Designing a minibinder against a helix-turn-helix protein

The target was a helix-turn-helix domain-containing protein from Alphaproteobacteria.

Target sequence: MAERKFLTADEVAERYRGEISVGTLRNWRAMRVGPGFVKIGKAVLYPVDELDAWDEKNLVACRASRRLTVTDEDDA

Starting binder sequence: SPEIDRLFAELIENIAKLAPEEKRNEYYAMLVEVYAEMASPGVPANVYMAKLARLKKRIGIKELVDLISRLEKAIARELNQ

Predicted starting complex, target first:
């Protein structure tokens, strides 16, 4: 039976290989931006599904031939 | 309650430090559920207290068992008010 998965702020920073610091996560929480989180008293936990959704939101889709496809469009 | 909120935070912090990686999420998920049920007016206390007791029996780490016991006592004091 699959249970919802959670990470602490330190574990989230590790997920992004330190590119997003615990301090950045704290600032984002105060600003209500970034990945969704739950508060448990003074502690916070980040549901992994909210982190995955946030990753998808930030995805910049790239294709190796996209520029060629765009330049072939009938714009004239 | 400030004491209860502090104990939840301390417990989550210590799970991250002390629990085996494969067990951490089970513990986090149970604590999230207990905390949410404590905030729900329709959930009887015996439901979430039983979850805490089950978690305590499954944890083999003394520091975490001690923290859960302190949390149980803090909740029981609040329920007696």

All structures and outcomes here were predicted by a model, not measured, and real binding may differ.

The first mutant carried N25S in the binder's second helix, and predicted binding was improved. Asn25 had rested against target Lys5 and hydrogen-bonded to Glu3 and the backbone of Arg4 and Phe6. Serine kept only the Lys5 contact and the Phe6 bond, while binder Ala9 loosened from target Lys42 and Ala43. The smaller side chain may have fitted more comfortably beside this loop, though the contacts alone did not explain the gain. This became the running best.

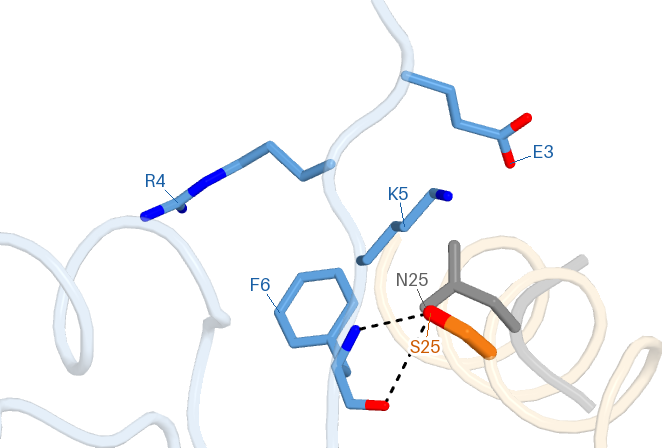
N25S, with the old side chain in gray, the new one in orange, and target Glu3, Arg4, Lys5 and Phe6 in blue. Throughout, dashed lines are the polar contacts of just the one model drawn; some don't hold up in repeat predictions, and the text doesn't count them.

Next came D5K, I12M and S25D, which together were predicted to diminish binding sharply. Binder Asp5 had lain against target Gly41, Ile12 against Ile40 and Leu45, and Ser25 against Lys5, but the mutant could not be placed reliably. The charge reversal, the longer hydrophobic side chain or the new acid beside the target's backbone could each have contributed.

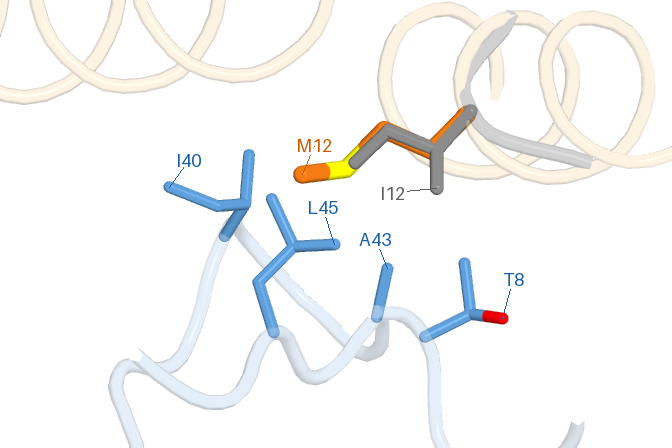
I12M overlaid on the earlier pose, near target Ile40, Ala43 and Leu45.

A mutant combining D5N, F8W, A16N and Y35I came out far behind in the prediction. Binder Phe8 and Tyr35 had both touched target Ile40, with Tyr35 also hydrogen-bonding to the Gly41 backbone. No dependable arrangement replaced this. An isoleucine side chain cannot make that bond, and tryptophan may have crowded Ile40, but neither change was tested alone.

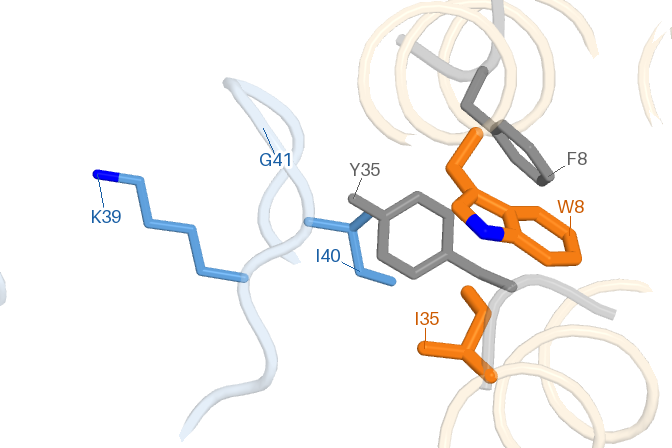
Y35I and F8W beside target Lys39, Ile40 and Gly41.

With A16V, E26D, A29P and V32T, predicted binding was greatly reduced. Binder Ala29 and Val32 had covered target Phe6, and Val32 also reached Ile40; the new contacts were uncertain. Proline tends to disrupt helices, and threonine brings a hydroxyl into hydrophobic surroundings, making both plausible culprits.

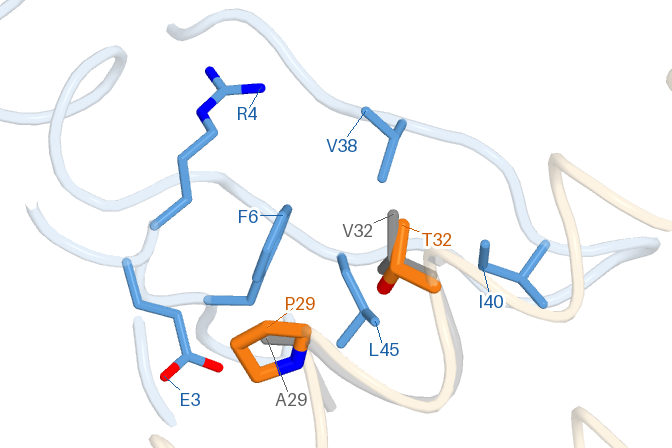
V32T and A29P overlaid on the earlier pose, near target Phe6, Val38, Ile40 and Leu45.

The combination of D5H, S25M and E26K was computed to be strongly unfavorable. It left the binder without a well-defined position. Binder Glu26 had made no lasting contact, so suspicion fell more on replacing Asp5 beside target Gly41, or on removing the Ser25 hydroxyl from beside the target's Phe6 backbone.

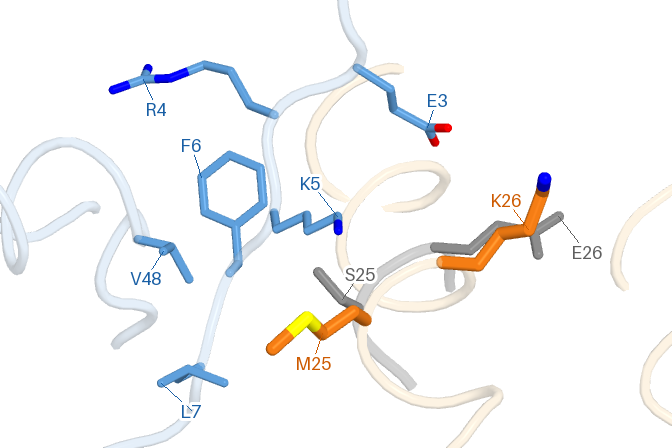
S25M and E26K beside target Glu3, Arg4, Lys5 and Phe6.

On its own, I12S in the first helix was predicted to destabilize the complex severely. Binder Ile12 had nestled against target Ile40 and Leu45, and with serine the model found no convincing fit. A small polar side chain probably could not cover these hydrophobic strand residues.

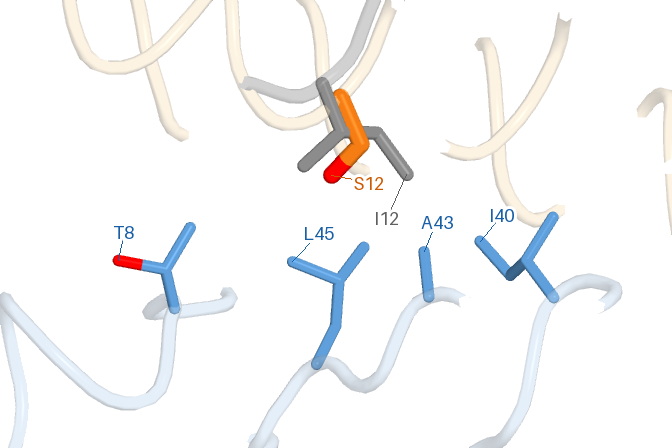
I12S beside target Thr8, Ile40, Ala43 and Leu45.

V32A, in the second helix, reduced predicted binding. Binder Val32 had bridged target Phe6 and Ile40, whereas the alanine mutant had no trustworthy placement. Alanine is nonpolar and suits helices, so the likely problem was that it was too short to fill the space.

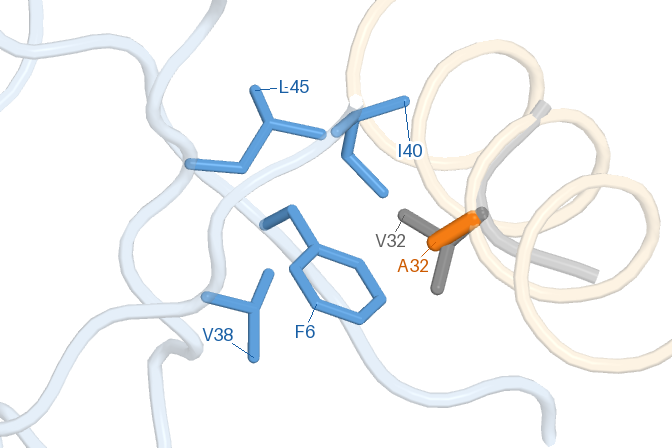
V32A among target Phe6, Val38, Ile40 and Leu45.

The pair A9G and A50G came out ahead in the prediction. Binder Ala9 had only grazed target Ala43, and Gly9 grazed both Lys42 and Ala43. Nearby, binder Asp5 gained a backbone-to-backbone hydrogen bond with target Lys42, and Ile12 reached Ala43. Removing a methyl group may have let the first helix settle closer, although A50G, in the third helix and without steady target contact, could also have mattered. Both changes joined the running best.

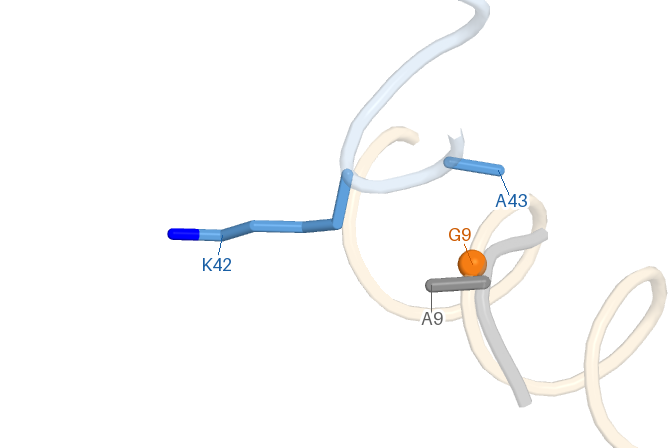
A9G beside target Lys42 and Ala43.

G9P, A16K and S25T followed and were computed to be unfavorable. Binder Pro9 pressed against target Lys42 and Ala43, and Thr25 kept serine's contacts. Where binder Ala16 had skimmed target Thr8 and Glu11, lysine met Asp10 and Glu11 and formed a salt bridge with Glu14. However, binder Ile12 lost target Ala43. Helix strain from proline may have outweighed the added contacts.

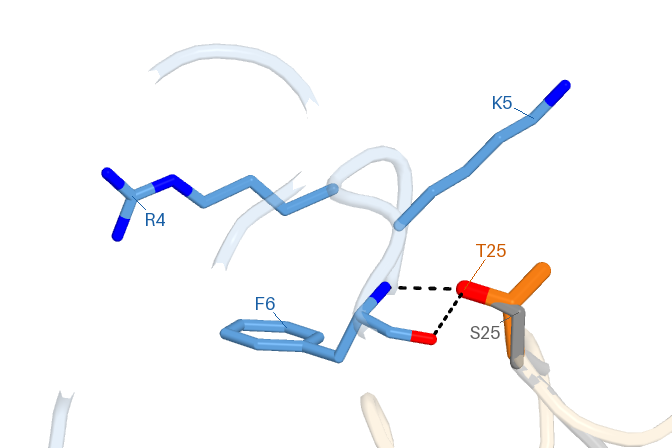
S25T beside target Arg4, Lys5 and Phe6.

Together, D5N, R6F, F8V and L31M were predicted to diminish binding greatly. Binder Asp5 had held the target's Gly41 and Lys42 loop and Phe8 had leaned on Ile40, while Arg6 and Leu31 made only glancing contacts. The mutant's position was unresolved. Shrinking Phe8 may have uncovered target Ile40, but its effect could not be separated from the others.

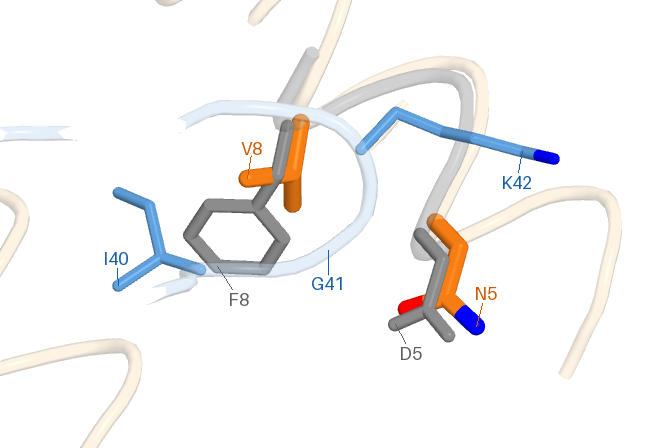
D5N and F8V overlaid on the earlier pose, near target Ile40, Gly41 and Lys42.

The mutant with R24K, E26Q and Y28A fell far behind in the prediction. Binder Tyr28 had spanned target Phe6, Thr8, Glu11 and Leu45 and hydrogen-bonded to Glu11, which also formed a salt bridge with binder Arg24. No clear binding geometry remained. Lysine preserved the charge, so losing tyrosine's ring and hydroxyl seemed the likelier cause.

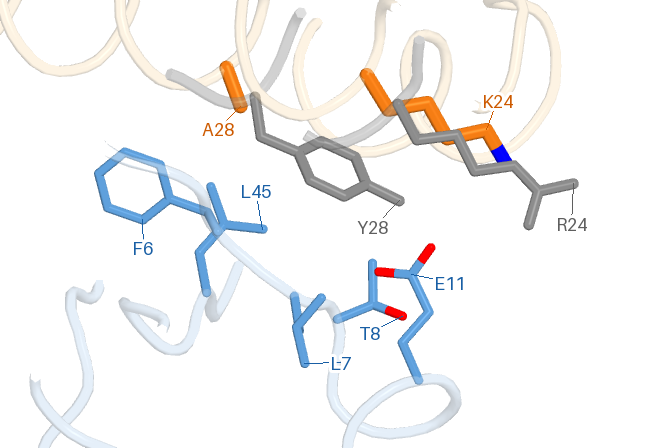
Y28A and R24K beside target Phe6, Thr8, Glu11 and Leu45.

Four changes in the second helix, R24H, Y28H, A29R and V32M, were predicted to destabilize the complex. Binder His24 made a hydrogen bond to target Glu11 in place of the salt bridge, and His28 retained only Leu45. Binder Arg29 met target Glu3 and Arg4 instead of Phe6, while Met32 added Leu45. The binder shifted, its Asp5 and Phe8 lost their contacts, and its Glu21 approached the like-charged target Glu14. Reshaping one helix apparently disturbed the other's fit.

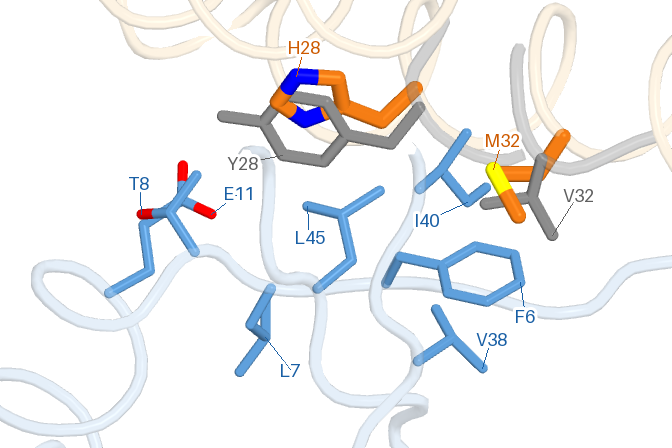
Y28H and V32M beside target Phe6, Glu11, Ile40 and Leu45.

I12V, K17R, Y35H and K73E were predicted to boost binding. Binder Val12 gave up target Ile40 but kept Ala43 and Leu45. His35 lay less closely against target Gly41 than tyrosine had, yet preserved the bond to its backbone and the Ile40 contact. Binder positions 17 and 73 had no steady partner before or after. Both interface changes kept the basic chemistry, but the contacts did not reveal the source of the gain. All four were carried forward.

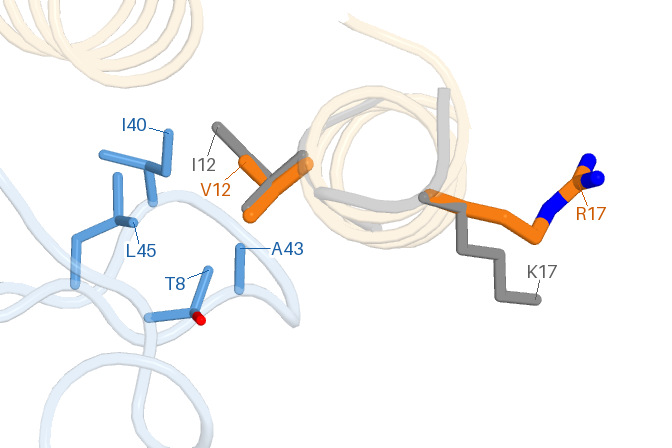
I12V and K17R, shown with target Thr8, Ile40, Ala43 and Leu45.

Adding R6S, L18E and R54D improved predicted binding. Binder Arg6 had merely brushed target Lys42, whereas serine hydrogen-bonded to it. Removing a positive charge beside lysine may also have helped. Binder positions 18 and 54 made no lasting target contact in either form, though their added negative charge might have acted at a distance. This mutant became the running best.

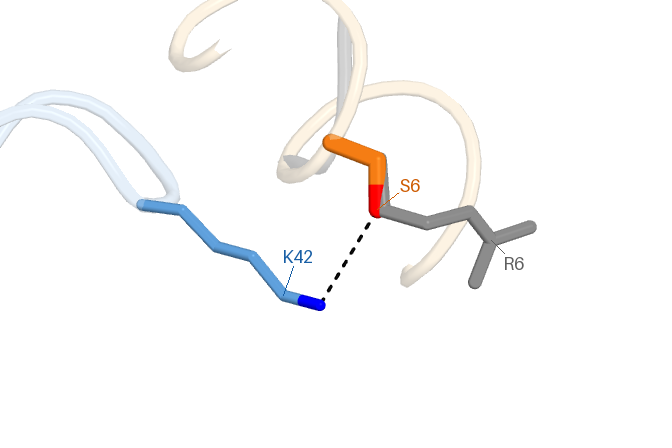
R6S beside target Lys42.

D5E, V12W and A29R were computed to be highly unfavorable as a set. Binder Asp5 had engaged target Gly41 and Lys42, Val12 had sat on Ala43 and Leu45, and Ala29 on Phe6. The model could not settle on a placement for the mutant. All three replacements were larger, suggesting crowding, perhaps most of all from tryptophan.

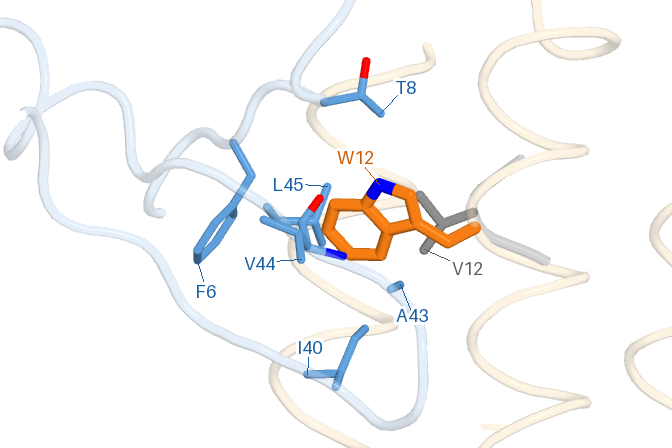
V12W overlaid on the earlier pose, near target Ile40, Ala43 and Leu45.

With the single change L31E, predicted binding was sharply reduced. Binder Leu31 had made only faint contact with target Ile40, so its contacts did little to explain why the mutant lacked a reliable fit. Glutamate may have brought charge too near the hydrophobic patch, or disturbed the packing of the binder's own helices.

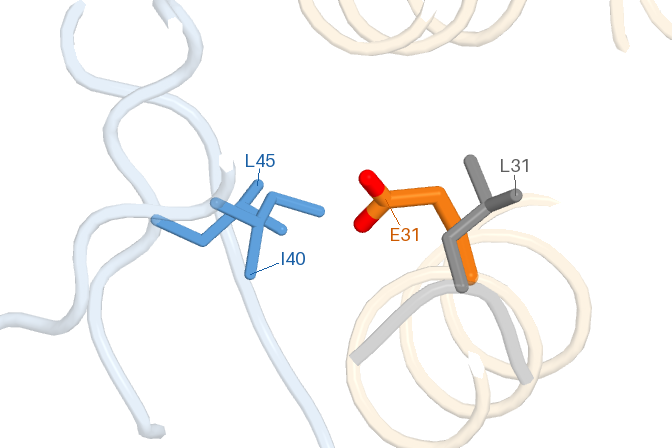
L31E overlaid on the earlier pose, near target Ile40 and Leu45.

The best design overall carried R6S, A9G, I12V, K17R, L18E, N25S, Y35H, A50G, R54D and K73E. It came out far ahead of the start in the prediction, with a confidently modelled interface.

Final binder sequence: SPEIDSLFGELVENIAREAPEEKRSEYYAMLVEVHAEMASPGVPANVYMGKLADLKKRIGIKELVDLISRLEEAIARELNQ

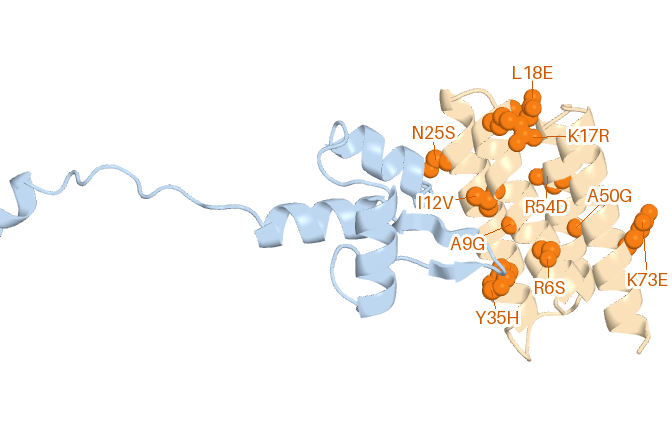
The final complex, with the target in pale blue, the binder in pale orange and side chains that differ from the start as orange spheres.

The predictions favored a binder that covered the target's Phe6, Ile40, Ala43 and Leu45 with well-sized hydrophobic side chains. On the binder, that meant valine or isoleucine at 12, valine at 32 and a supporting leucine at 31, the positions where single changes showed a cost. Evidence from combined changes also pointed to keeping aromatic Phe8 and Tyr28 and small Ala29.

Around that core, the favored designs used Arg24 and Tyr28 to engage target Glu11, and histidine or tyrosine at 35 to bond with the target's Gly41 backbone. Small binder residues suited the target's loops: Ser25 beside Phe6, and Ser6 and Gly9 beside Lys42, whose backbone paired with that of binder Asp5. The predictions argued against polar or undersized replacements in the hydrophobic core and, less directly, against prolines in the contacting helices or bulky side chains at binder positions 12, 25 and 29.